Minibinder variants against ATP synthase subunit delta

The target is ATP synthase subunit delta from Pseudomonadota.

Target sequence: MSNATSATSAVADRYASALFDLADNARALDQVAQDLATIRKLIAESKDLARLIASPIIGRAAQTKGLLAVLDAVGIQGLTRNFVGTVAANGRARDLPGMAKAFLAELARRRGETTATVTTAIPLTEAQLQQLTDTLRGVLGGAKVSVDAQVDPDILGGLVVKVGSRLFDSSIRSKLQRLQLAMKGVA

Starting binder: NSFTDEEILTFQILFAIIQLFDEELFEEFMESADVNDPEKFRKQFKKTFKLFKRREKLKNALQ

All structures and outcomes here come from computation, not from experiment.

Round 1. The starting binder is our first reference, and Phe15Gly/Leu20Pro edits its first helix, where Phe15 touches target Leu176 and Leu179, and Leu20 touches target Arg166, Leu167 and Phe168. For binding, the pair is predicted to be detrimental. No reliable bound arrangement emerges. Both edits remove hydrophobic surface and tend to destabilize helices, so either could be responsible.

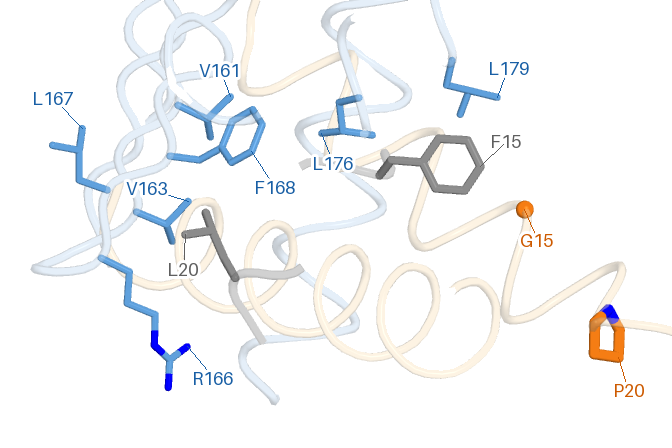
Phe15Gly/Leu20Pro overlaid on the reference pose near target Phe168, Leu176 and Leu179, with old side chains gray, new ones orange and target residues blue. These views use one predicted model apiece and draw its polar contacts as dashes; the text goes by what most predictions agree on, which may be fewer bonds.

Round 2. Phe21Tyr adds a hydroxyl to a ring lying against target Val139, Leu140, Val163 and Arg166. The predicted binding call is about unchanged, so the reference stays. Tyrosine keeps only Val139 and Arg166. Elsewhere, binder Leu20 gains a hydrogen bond from its backbone to Arg166, and binder Ile13 loses target Leu159, so gains and losses may cancel.

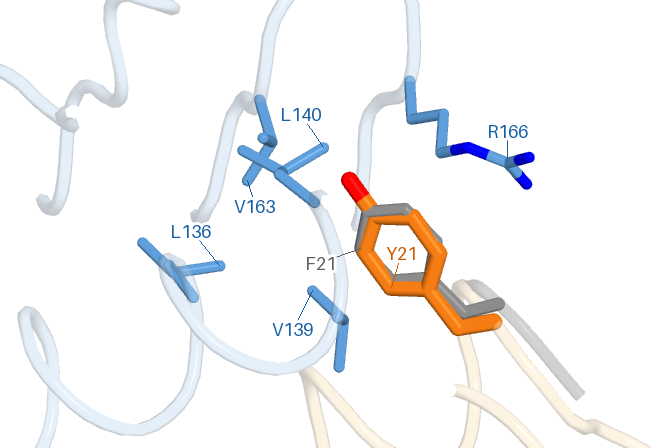
Phe21Tyr beside target Val139, Leu140, Val163 and Arg166.

Round 3. Leu9Phe enlarges a side chain resting on target Leu124. With this edit, the binder is expected to bind more loosely, and leucine stays. The variant cannot be placed with confidence, so crowding by the rigid ring is only a guess.

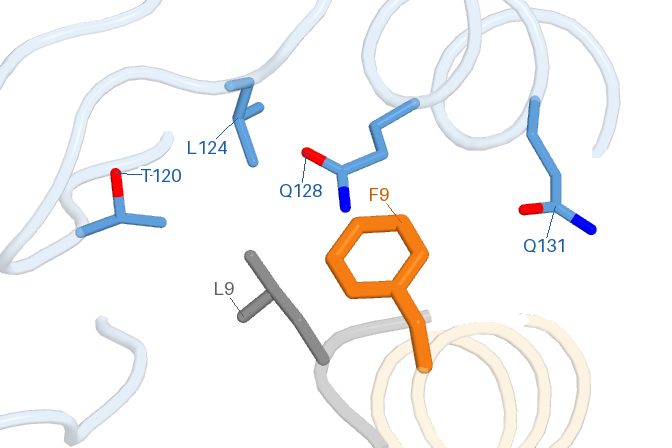
Leu9Phe with target Thr120, Leu124, Gln128 and Gln131.

Round 4. Ile8Asp/Gln12His replaces an isoleucine touching target Gln180, Met183 and Lys184, and a glutamine hydrogen-bonded to Gln180. The binder is now predicted to bind less readily, and both edits are dropped. Its position on the target is uncertain. A charge beside greasy Met183 could be costly, but the histidine's effect cannot be separated out.

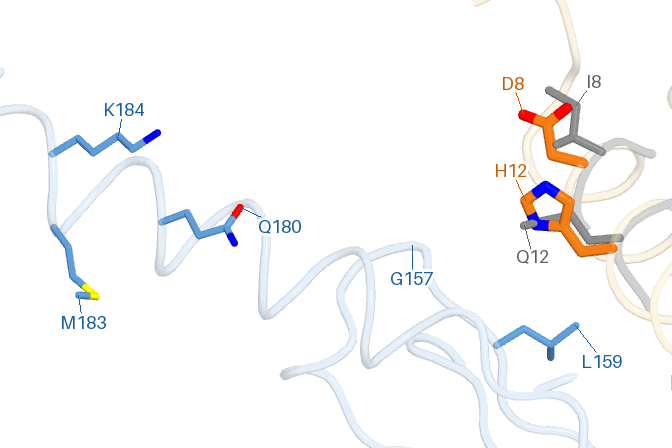
Ile8Asp/Gln12His near target Gln180, Met183 and Lys184.

Round 5. Phe3Tyr/Gln19Tyr changes a loop residue on target Met183 and a helix residue on target Phe168. For predicted binding, the pair is beneficial, and it becomes the reference. Both tyrosines keep those contacts, with Tyr3 also reaching target Val186 and Tyr19 target Ile172. Binder Phe26 meets Ile172 too, and binder Gln12 moves its hydrogen bond from target Gln180 to the backbone of Leu176. Broader hydrophobic coverage probably helps, though neither edit can claim the credit here.

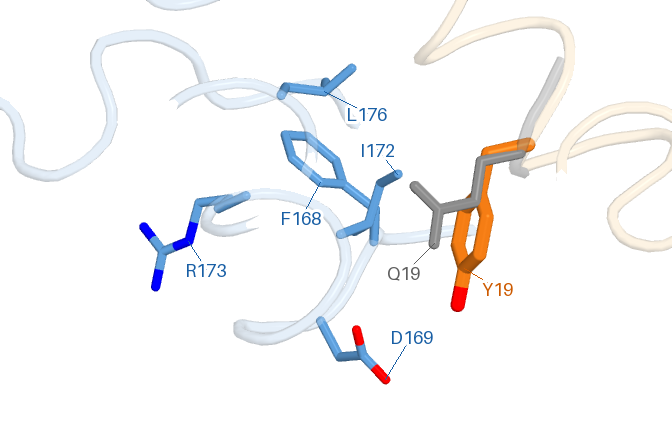
Gln19Tyr alongside target Phe168, Ile172 and Leu176.

Round 6. Ile13Tyr/Lys53Met alters an isoleucine touching target Leu124 and Leu132, and a third-helix lysine with no lasting target contact. The computed binding call is greatly improved, and both edits join the reference. Tyr13 adds packing against target Gln128, Gln131 and Leu159, and hydrogen-bonds to Gln131 and the Gln128 backbone. Met53 settles onto target Thr135, Gly138 and Val139. Tyrosine seems suited to this mix of leucines and glutamines, while flexible methionine can cover a shallow surface without burying a charge. Their separate shares are unknown.

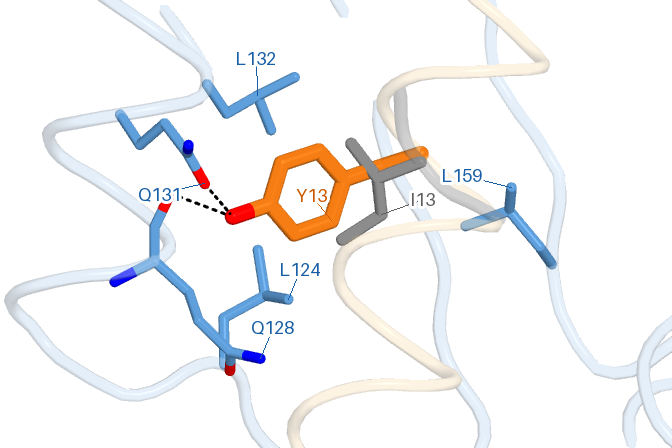
Ile13Tyr among target Leu124, Gln128, Gln131, Leu132 and Leu159.

Round 7. Asn1Leu/Leu20Val changes the binder's first residue, which grazes target Val186 and Ala187, and the leucine now nestled among target Val161, Arg166, Leu167 and Phe168. This variant is modelled as binding more loosely and is set aside. Leu1 makes no stable contact, and Val20 packs against Arg166 alone. Valine is probably too short for the site, although the terminal edit may contribute.

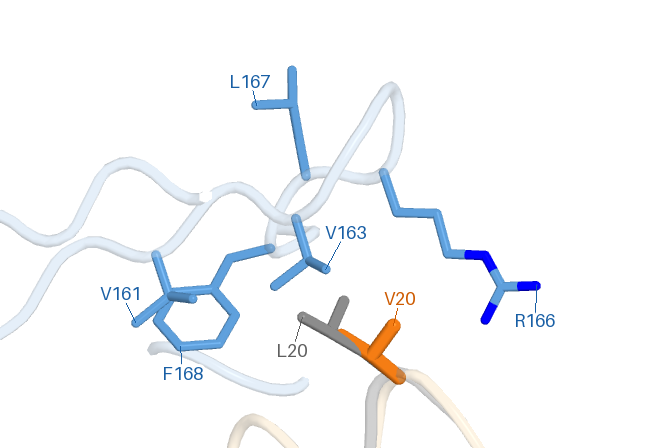
Leu20Val facing target Val161, Arg166, Leu167 and Phe168.

Round 8. Phe15Leu trims a first-helix side chain that contacts target Leu179. The binder is now expected to bind more readily, making this the new reference. Leu15 only brushes target Leu176 and Leu179. Binder Gln12 regains its hydrogen bond to the Leu176 backbone, lost in round 6, but some packing disappears elsewhere. The contacts do not clearly explain the gain; perhaps leucine lets its neighbours settle while still supporting the helix, as glycine would not.

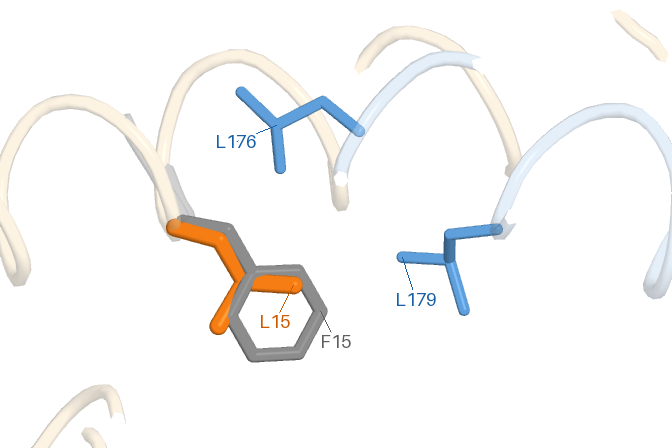
Phe15Leu next to target Leu176 and Leu179.

Round 9. Phe21Glu/Phe41Val replaces the ring on target Val139, Leu140, Val163 and Arg166, and a third-helix ring on target Leu179 and Met183. For binding, the pair is predicted to be strongly detrimental, and the reference stands. No dependable pose is found. Glutamate likely suits its mostly greasy site poorly despite the arginine, and valine may leave a gap at the other.

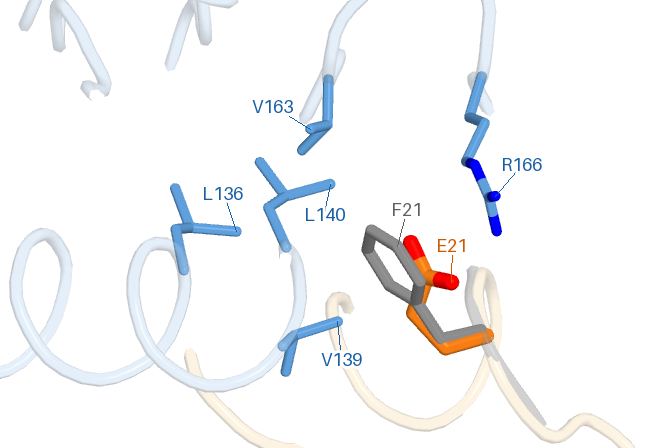
Phe21Glu overlaid on the reference pose near target Val139, Leu140, Val163 and Arg166.

Round 10. Ser2Pro/Leu20Val edits a loop serine that skims target Val186, and again the leucine against target Val161, Arg166, Leu167 and Phe168. The predicted binding call is greatly weakened, so neither is kept. Pro2 rests on Val186, but Val20 again holds only Arg166, and binder Tyr19 slips off Phe168. The repeat points toward valine, though the larger drop could reflect the proline or the changed reference.

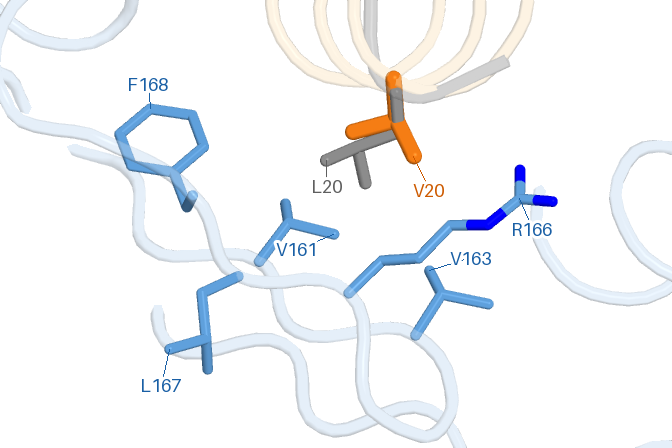
Leu20Val with target Val161, Val163, Arg166, Leu167 and Phe168.

Round 11. Tyr3Phe/Ile17Val takes the hydroxyl from a residue on target Met183 and Val186, and shortens one on target Leu132, Thr135 and Leu136. This variant is predicted to bind much like the reference, which is retained. Phe3 keeps just Met183, and Val17 just Leu136. The lost contacts appear dispensable, hinting that Tyr19 mattered more in round 5.

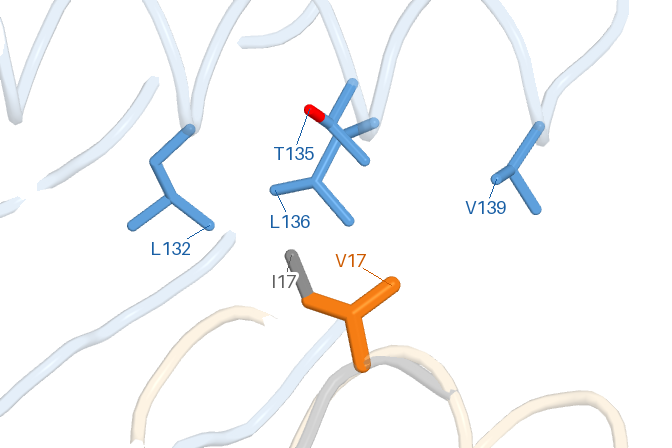
Ile17Val against target Leu132, Thr135 and Leu136.

Round 12. Leu20Gln/Phe26Thr puts polar groups in place of the leucine on target Val161 and Arg166 through Phe168, and a second-helix ring on target Ile172 and Leu176. The binder is now computed to bind far less readily, and the edits are discarded. Gln20 makes only glancing contact with its site, Thr26 scarcely reaches Ile172, and binder Tyr19 again loses Phe168. Lost hydrophobic packing at either or both positions is the likely cause.

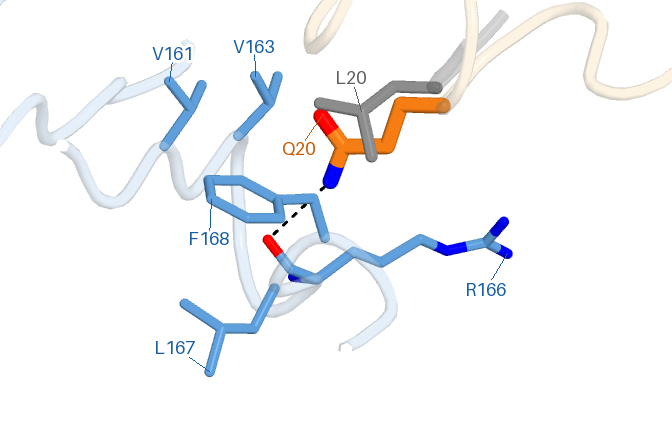
Leu20Gln near target Val161, Arg166, Leu167 and Phe168.

Round 13. Glu27Gln removes the charge from a second-helix residue that forms a salt bridge with target Lys175. For predicted binding, the edit is neutral, and the reference keeps glutamate. Gln27 hydrogen-bonds to the same lysine, suggesting that a polar partner is enough here.

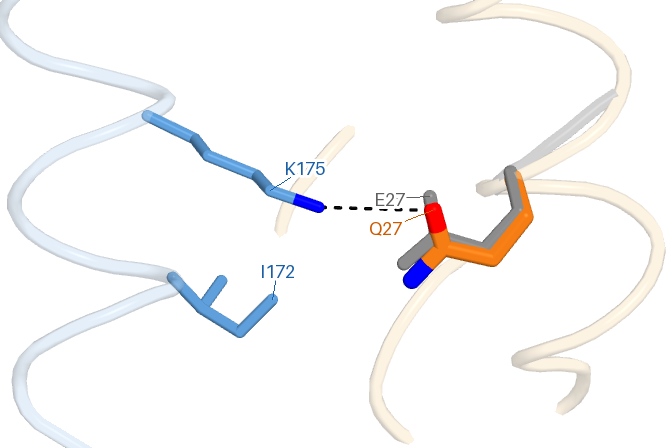
Glu27Gln beside target Ile172 and Lys175.

Round 14. Phe21Leu puts a smaller hydrophobic side chain where the ring meets target Val139, Leu140, Val163 and Arg166. The modelled binding call is greatly weakened, so phenylalanine stays. Leu21 misses Leu140 and Val163, and binder Gln12 loses its hydrogen bond to the backbone of target Gly157. Tyrosine gave up the same packing at little cost in an earlier reference, so the ring's bulk or flat shape may matter more than those particular contacts.

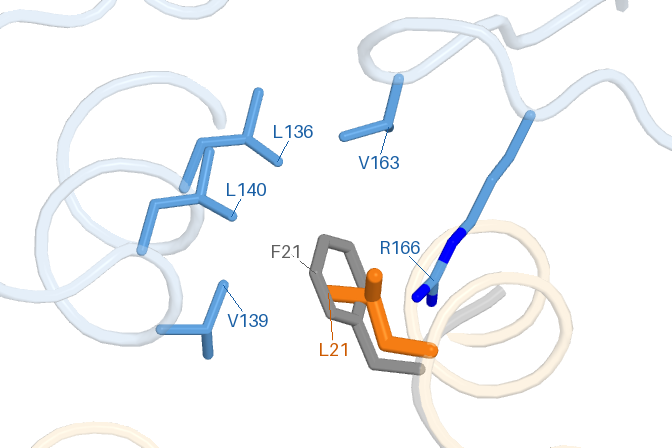
Phe21Leu among target Val139, Leu140, Val163 and Arg166.

Round 15. Phe11Val shrinks a first-helix residue on target Met183. The binder is expected to bind about as before, and the edit is not carried forward. Val11 still reaches Met183, while binder Met30 picks up target Lys175 and Leu179. A ring seems unnecessary here, perhaps because other binder residues also cover Met183.

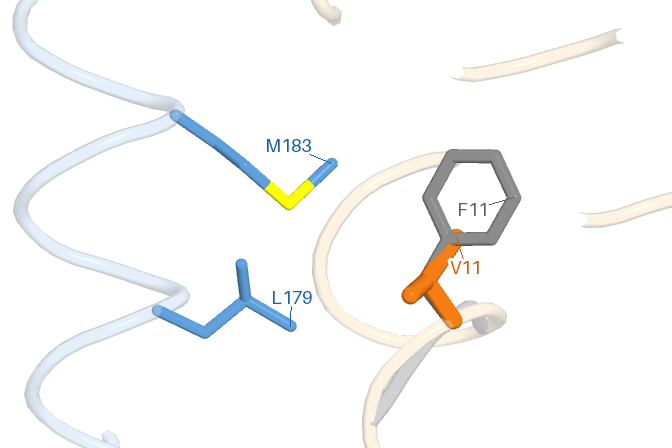
Phe11Val with target Leu179 and Met183.

The best design overall is the reference from round 8, carrying Phe3Tyr/Ile13Tyr/Phe15Leu/Gln19Tyr/Lys53Met. It ranks far above the start in predicted binding, and its interface is modelled with confidence.

Final binder: NSYTDEEILTFQYLLAIIYLFDEELFEEFMESADVNDPEKFRKQFKKTFKLFMRREKLKNALQ

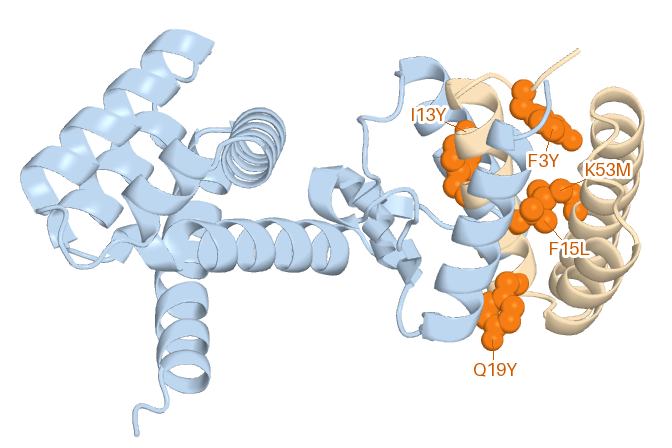
The final complex, with the target pale blue, the binder pale orange and side chains that differ from the start as orange spheres.

What does this target want? The predictions favor a largely hydrophobic first helix, with leucine at binder position 20 against target Val161 and Arg166 through Phe168, and an aromatic ring at 21 beside target Val139. They also favor binder Tyr13, which combines packing and hydrogen bonds at target Gln128 and Gln131, together with binder Met53 over target Thr135 to Val139. Leucine outranks phenylalanine at binder position 15, and binder Tyr19 and Phe26 probably help by covering target Ile172.

There appears to be more freedom at binder positions 3, 11, 17 and 27, where the edits tried keep their broadly hydrophobic or polar character. The predictions argue against phenylalanine at 9 and leucine at 21. On the evidence of paired edits only, they also discourage short or polar side chains at 20 and 26, helix breakers at 15 and 20, acidic residues at 8 and 21, histidine at 12 and valine at 41.